# Mutations in a minibinder designed against a Chloroflexota VOC family protein

A phenylalanine on a β-strand, set beside small hydrophobic side chains and ringed by charged ones, is the most distinctive residue of this site on a VOC family protein from a Chloroflexota bacterium. The binder was a 75-residue minibinder. All structures and outcomes were computed rather than measured, with changes in binding judged from how a structure prediction rated each variant's interface.

Target sequence: MGNLEVLGVDNIMLAVGDLEQARTFYESTLGLAVKFAVPQAGVVGYRLGGEEPGLMIRLQALTPSPPRDTPRIWLEVKDARAAAADLRAKGARILGEPMEILTGWAVELADPWGNVLGLTDYVKDPARGRRLAE

Starting binder sequence: SSSKFKITELDVENDPDSDYEAYQIELGDNEYLFIFDDKDGDDDTSYVLVRDAEGNVTMYRATSDVFDEILRLAQ

Co-folded model of the target and the binder:
Amino acid sequence: MGNLEVLGVDNIMLAVGDLEQARTFYESTLGLAVKFAVPQAGVVGYRLGGEEPGLMIRLQALTPSPPRDTPRIWLEVKDARAAAADLRAKGARILGEPMEILTGWAVELADPWGNVLGLTDYVKDPARGRRLAE
Amino acid sequence: SSSKFKITELDVENDPDSDYEAYQIELGDNEYLFIFDDKDGDDDTSYVLVRDAEGNVTMYRATSDVFDEILRLAQ
């Protein structure tokens, strides 16, 4: 009938209001690895661990914002509680305390333009989590 | 043959697994087209970005053939 068939998730695209400030947040604060940066075009692509697709930011005419009701992208990390503590020490906007869930812990944070990201781990059920490189 | 637009090759900051080739194409009135493509990748993916006069960027995923054709048409 129709030809639409969703095959998977492709690159995640986030709008940011200042590229230099965004690079500080995504690269220094979150520690994401740069896949490519084209500052003149207002875009940076990041790896999410060793996987593809990744996360991309693009420049828009935005001002700083409180956390917005955006789609949530939850990124798997080794230890969400430790990550939250580290991110708080770096000044990141952590949205509450890490919440215990069936597989581990989860916590949300916001970038300067109100994009909300989640961090989740599988410390209570490691077999369901990703195998970390040694 | 004369160039239709001012085209500038850009330096791309790449990770070790990528080798992007990129161009800025000036459209006039503070509007820009950017195209870039990973020349070392196994996929056929390129990107086309439009930056309008207000500074907003719209991004399109495209193919290496589209990258080549846009570059050819802009020259």

In the starting model, a binder loop ran along target K35 to Q40, while binder strands covered target F36, V43 and M56. Each trial mutated the baseline, meaning the best design up to that point.

## Trial 1: E13->Y/R61->K

With E13->Y/R61->K, predicted binding was weaker, and the binder could not be placed reliably. Binder loop residue E13 had formed a salt bridge with target R23 and a backbone hydrogen bond with target A37. Binder strand residue R61 had paired with target D10. Tyrosine lacks the charge and lysine has less reach than arginine, so either salt bridge may have suffered.

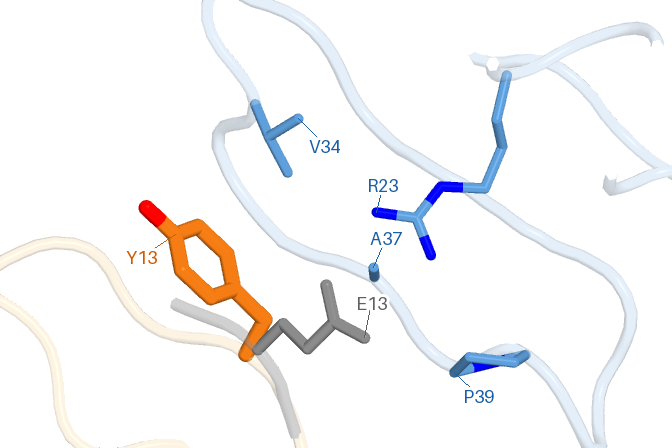
Binder E13->Y near target R23, V34, A37 and P39, with the old side chain gray, the new one orange and target residues blue. In every panel, a dashed line is a polar contact in that particular model; the text counts only contacts that most of the models share.

## Trial 2: E13->R/R51->N

E13->R/R51->N was predicted to impair binding severely, leaving the pose uncertain. Arginine at binder position 13 would face the like charge of target R23. Binder R51, on a strand, had hydrogen-bonded to the backbone of target Q40, which the shorter asparagine might not reach.

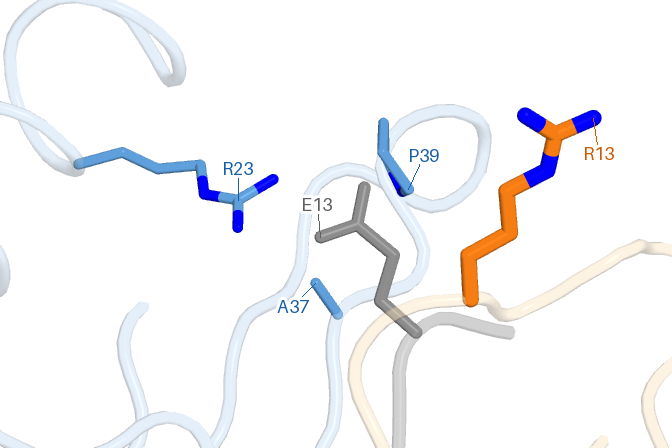
Binder E13->R near target R23, A37 and P39, with the variant laid onto the baseline pose.

## Trial 3: E13->V/D17->E/E54->S

The predicted effect of E13->V/D17->E/E54->S was strongly negative, and no dependable complex emerged. Binder loop residues D17 and E54 had only grazed target R47 and A61, respectively. Valine's inability to pair with target R23 was the likeliest cause, although it was not tested alone.

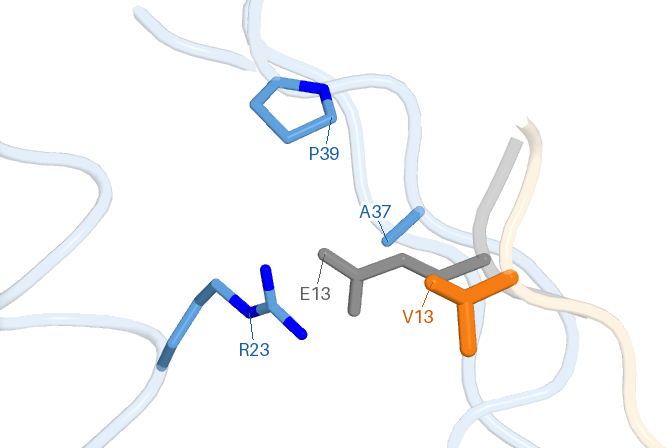
Binder E13->V beside target R23, A37 and P39.

## Trial 4: L10->H/E13->Y/R51->N

L10->H/E13->Y/R51->N was predicted to be highly damaging. Binder L10, in the loop, had rested against target Q40, whose backbone also held binder R51. The mutations may have loosened both contacts along with the salt bridge to target R23, but the model was too uncertain to show this.

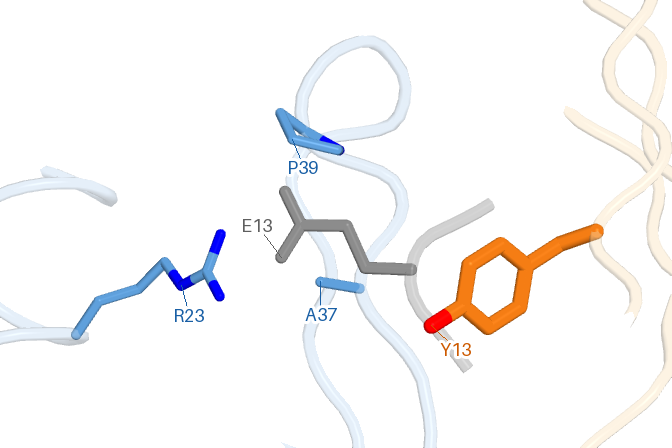
Binder E13->Y with target R23, A37 and P39, shown by overlaying the variant on the baseline pose.

## Trial 5: L10->E/D17->E

After L10->E/D17->E, predicted binding was much weaker, with no trustworthy pose. Lengthening binder D17 kept its charge and altered only a marginal contact with target R47. Replacing the leucine that lay against target Q40 with a charged group was chemically more drastic and plausibly cost more.

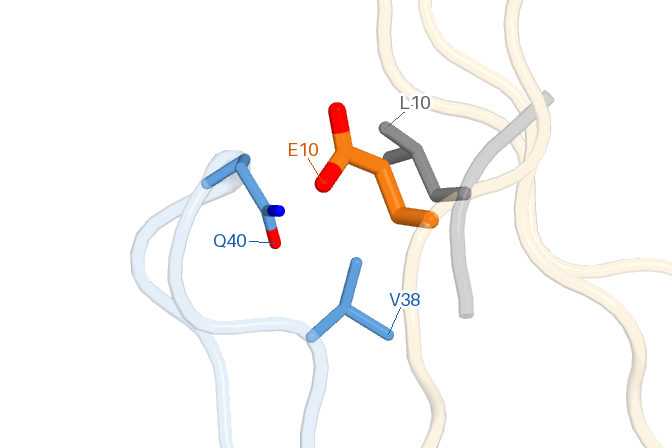
Binder L10->E near target V38 and Q40, with the variant superimposed on the baseline pose.

## Trial 6: E13->A/F34->I/E54->L

E13->A/F34->I/E54->L was predicted to be harmful, and the binding mode became unclear. Alanine could not bridge to target R23. Binder F34, on a strand, had covered target Q40 and A41, perhaps more fully than isoleucine could. Binder E54 had little contact to lose.

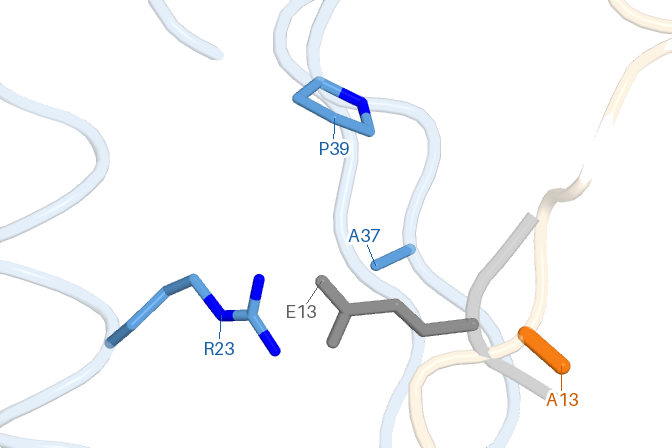
Binder E13->A alongside target R23, A37 and P39.

## Trial 7: V12->L/Y47->H/E54->F

For V12->L/Y47->H/E54->F, predicted binding was far weaker, and the model did not settle on a pose. Binder V12 had fitted against target V38 from the loop, and binder Y47 against target M56 from a strand. A larger leucine or a smaller, more polar histidine could have upset this packing. The role of the new phenylalanine, near target A61, was unknown.

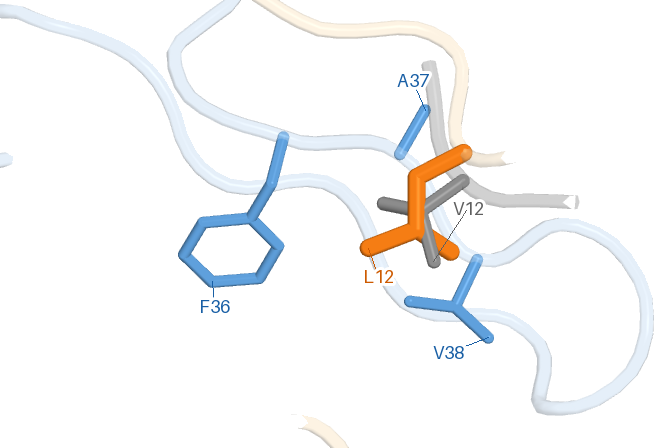
Binder V12->L next to target F36, A37 and V38.

## Trial 8: E13->N/R51->E

E13->N/R51->E was predicted to impair binding greatly, yielding no reliable placement. Asparagine is polar but offers target R23 no opposite charge. Glutamate, unlike binder R51, cannot donate a hydrogen bond to a backbone carbonyl such as that of target Q40.

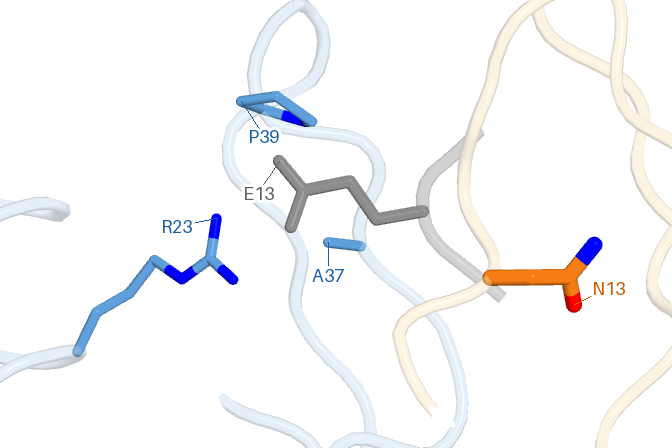
Binder E13->N facing target R23, A37 and P39.

## Trial 9: D15->N/D17->N/F36->L

The predicted effect of D15->N/D17->N/F36->L was negative. Binder loop residue D15 had made a salt bridge with target R47 and a backbone hydrogen bond with target K35. Asparagine lost both and bonded to the backbone of target V34, while binder N17 still only brushed target R47.

On a strand, binder L36 kept the phenylalanine's contact with target F36 but exchanged target V43 for V38. A new bond from binder S18 to the backbone of target K35 apparently did not make up for the losses.

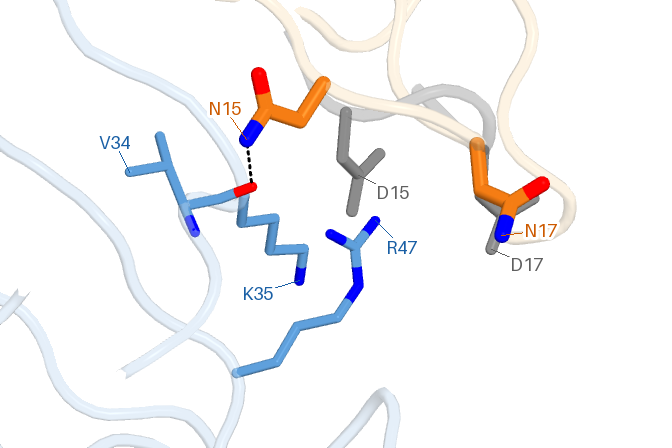
Binder D15->N/D17->N near target V34, K35 and R47.

## Trial 10: Y20->W/L33->T/V57->S

Y20->W/L33->T/V57->S was predicted to be tolerated, with essentially no change in binding. All three positions lay on binder strands. The larger W20 kept tyrosine's contact with target F36 and added target K35, while T33 newly reached target A41. Binder V57 had made backbone hydrogen bonds along target R58 to Q60, but serine only skimmed that stretch.

Elsewhere, binder L10 and A22 gained target V38, and binder S18 bonded to target R47. Binder F34 left target Q40 and A41, and binder F36 left target F36. Gains and losses may have cancelled, and the baseline was kept.

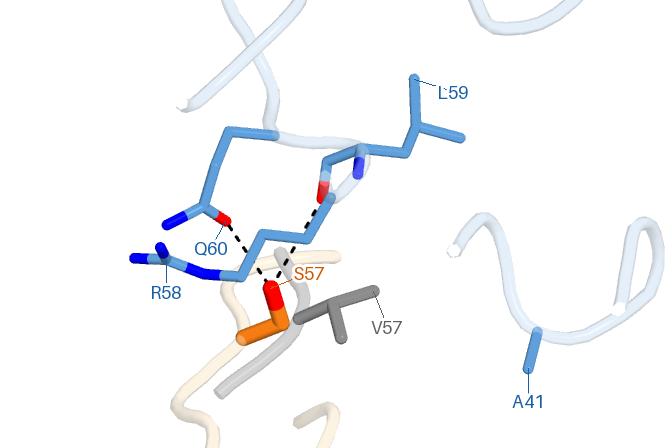
Binder V57->S with target A41, R58, L59 and Q60.

## Trial 11: Y20->A/R51->A

Y20->A/R51->A was predicted to be very harmful, and the complex lost definition. Alanine could supply neither the ring that binder Y20 had laid against target F36 nor the hydrogen bond from binder R51 to the backbone of target Q40. Either loss could have been responsible.

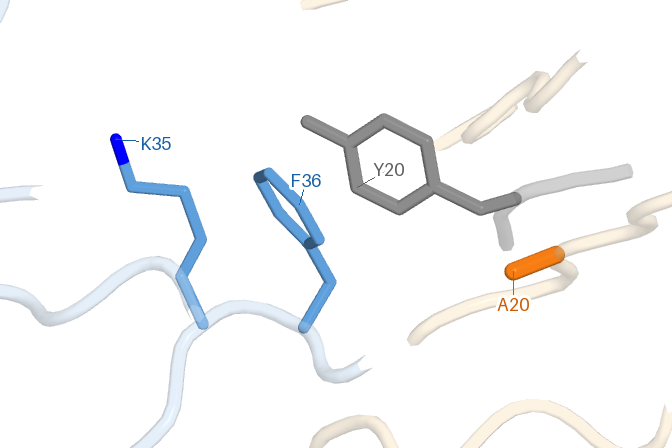
Binder Y20->A beside target K35 and F36.

## Trial 12: V12->D/N56->K

With V12->D/N56->K, predicted binding was much weaker and the binder's position was doubtful. Aspartate would put a charge against hydrophobic target V38, probably at a cost in desolvation. Binder N56, on a strand, had touched target Q60 and bonded to the backbone of target A61, a fit that the longer lysine might not reproduce.

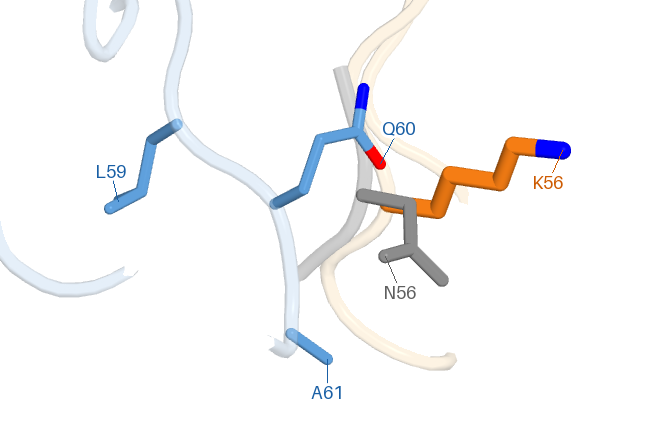
Binder N56->K near target L59, Q60 and A61, with the variant placed on the baseline pose.

## Trial 13: L10->M/E13->Q/R51->F

L10->M/E13->Q/R51->F was predicted to be severely damaging, again without a credible pose. Glutamine has nearly glutamate's shape, so the result was consistent with a need for charge opposite target R23. However, phenylalanine also removed a hydrogen-bond donor to target Q40, and methionine altered the packing against that residue.

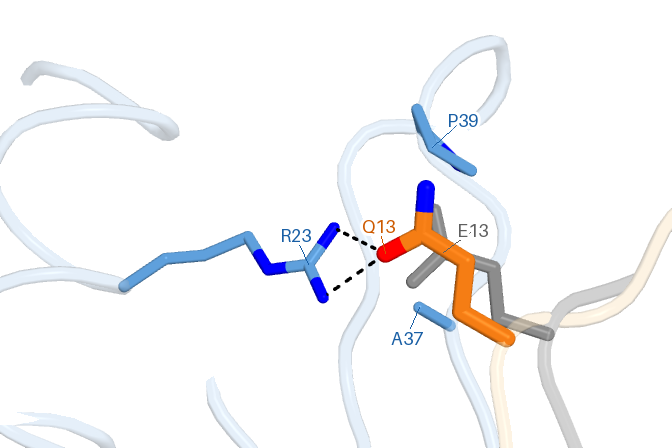
Binder E13->Q opposite target R23, A37 and P39.

## Trial 14: D37->N/D42->K/T58->E

D37->N/D42->K/T58->E was predicted to improve binding, and the variant became the baseline. Binder positions 37, on a strand, and 42, in a loop, had no steady target contact before or after. Strand position 58 lost a faint touch with target Q60. Direct contacts therefore did not explain the gain.

The interface did shift, with binder L10, A22 and F36 gaining target V38. Binder F36 left target F36, binder L49 left target V43, and binder R51 switched from the backbone of target Q40 to that of A41. The binder's reduced net negative charge may have contributed.

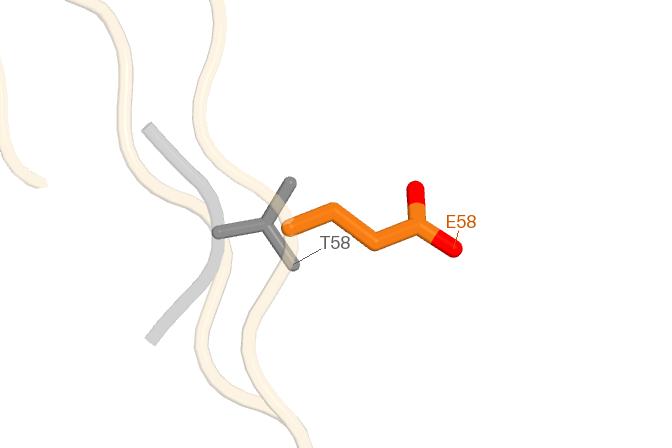
Binder T58->E, with no target residue close enough to be drawn.

## Trial 15: F34->H/Y47->L

F34->H/Y47->L made predicted binding weaker. Binder H34 kept target A41 but lost phenylalanine's contact with target Q40. Binder L47 still met target M56 but lacked the hydroxyl through which tyrosine, in the new baseline, bonded to target N11. This suggested, without isolating it, that tyrosine suited the mixed polar and hydrophobic patch.

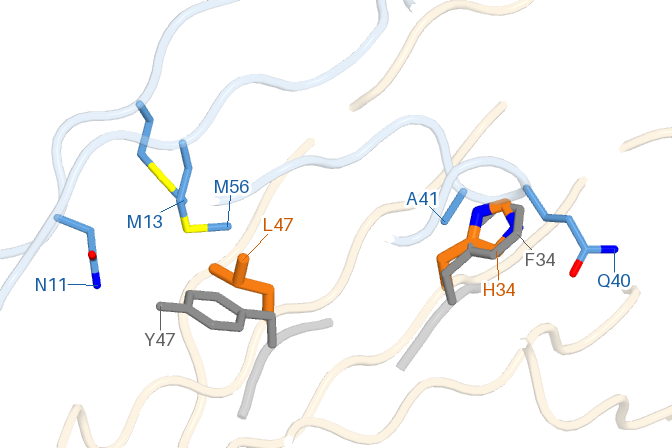
Binder F34->H/Y47->L among target N11, M13, Q40, A41 and M56.

## Trial 16: E13->V/R51->I

On this baseline, E13->V/R51->I had a strongly negative predicted effect and left no convincing pose. Neither hydrophobic side chain could replace the polar links from binder E13 to target R23 and from binder R51 to the backbone of target A41.

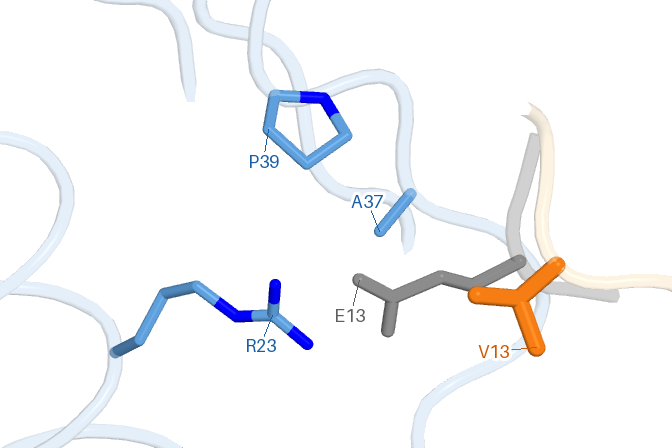
Binder E13->V near target R23, A37 and P39, with the variant overlaid on the baseline pose.

## Trial 17: S18->T/V57->S

S18->T/V57->S was predicted to be advantageous, and both mutations were carried forward. In the loop, binder T18 preserved serine's packing on target K35 and its hydrogen bond to that residue's backbone. Binder S57 kept valine's backbone bond to target Q60 and replaced packing with side-chain hydrogen bonds to target R58 and Q60.

Those bonds were a plausible source of the gain, although threonine may have contributed. The same serine had not formed them in trial 10, so its value probably depended on context.

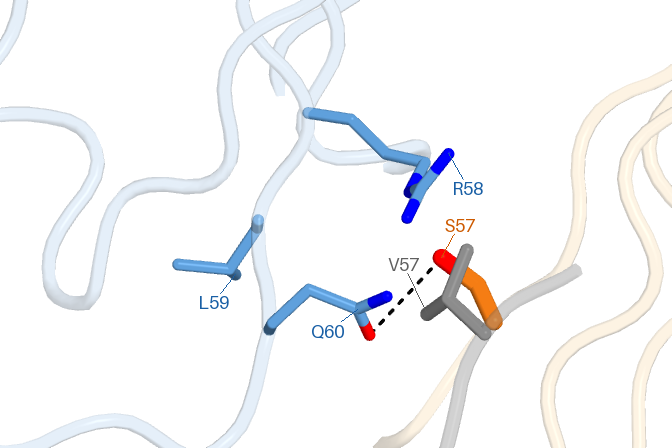
Binder V57->S beside target R58, L59 and Q60.

## Trial 18: D11->P/D17->K/F34->Y

D11->P/D17->K/F34->Y was predicted to be harmless but brought no clear gain, so the baseline stood. Binder P11, like the aspartate, only skirted target A37 to P39, now grazing Q40 too. Binder K17 lay against target R47 despite their like charges, and binder Y34 kept phenylalanine's contact with target A41. These positions appeared to allow some variation.

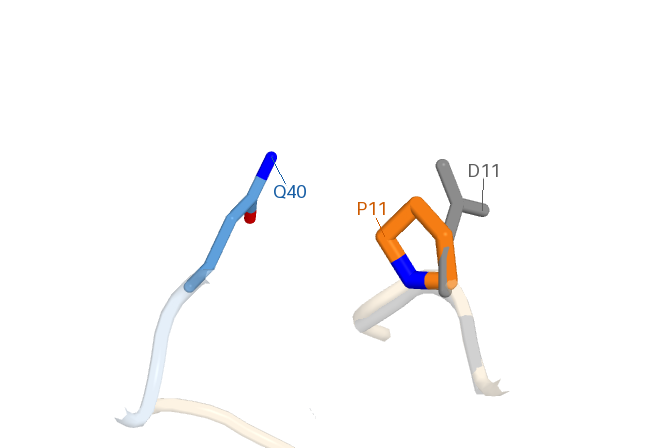
Binder D11->P near target Q40.

## The final design

The best design came from trial 17 and carried S18->T/D37->N/D42->K/V57->S/T58->E. Its predicted binding was much stronger than that of the starting design, and its interface was modelled with confidence.

Final binder sequence: SSSKFKITELDVENDPDTDYEAYQIELGDNEYLFIFNDKDGKDDTSYVLVRDAEGNSEMYRATSDVFDEILRLAQ

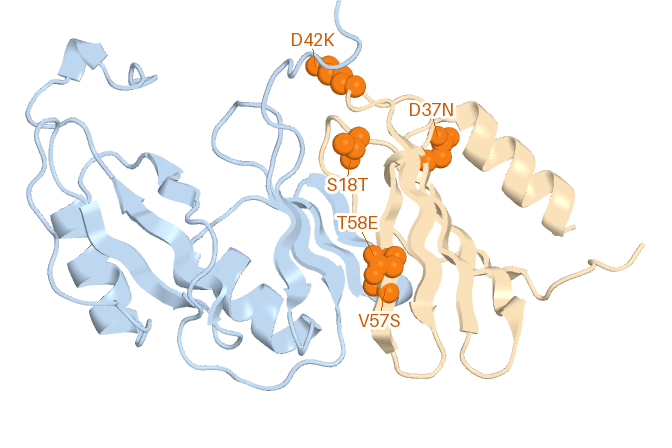
The final complex, with the target pale blue, the binder pale orange and the side chains that differ from the start as orange spheres.

## What the predictions favored

Because mutations always came in groups, each preference is an inference. The predictions favored a binder loop that bonded to the backbone of target K35 and A37, with acidic E13 and D15 facing target R23 and R47. Every variant that replaced E13 or R51 fared worse. On the binder strands, R51 supplied a long donor to the backbone of target A41, and R61 paired with target D10.

The hydrophobic center suited binder L10 and V12 against target V38, an aromatic ring at binder position 20 against target F36, and phenylalanine or tyrosine at position 34 over target A41. Binder F36 and M59, the latter never varied, covered target V43. Hydroxyl groups suited the polar margins, with binder Y47 at target N11, T18 at target K35 and, in the final context, S57 at target R58 and Q60.

The changes to avoid were neutralizing binder E13 or D15, replacing R51, placing acids at positions 10 or 12, and removing the rings at positions 20 or 47.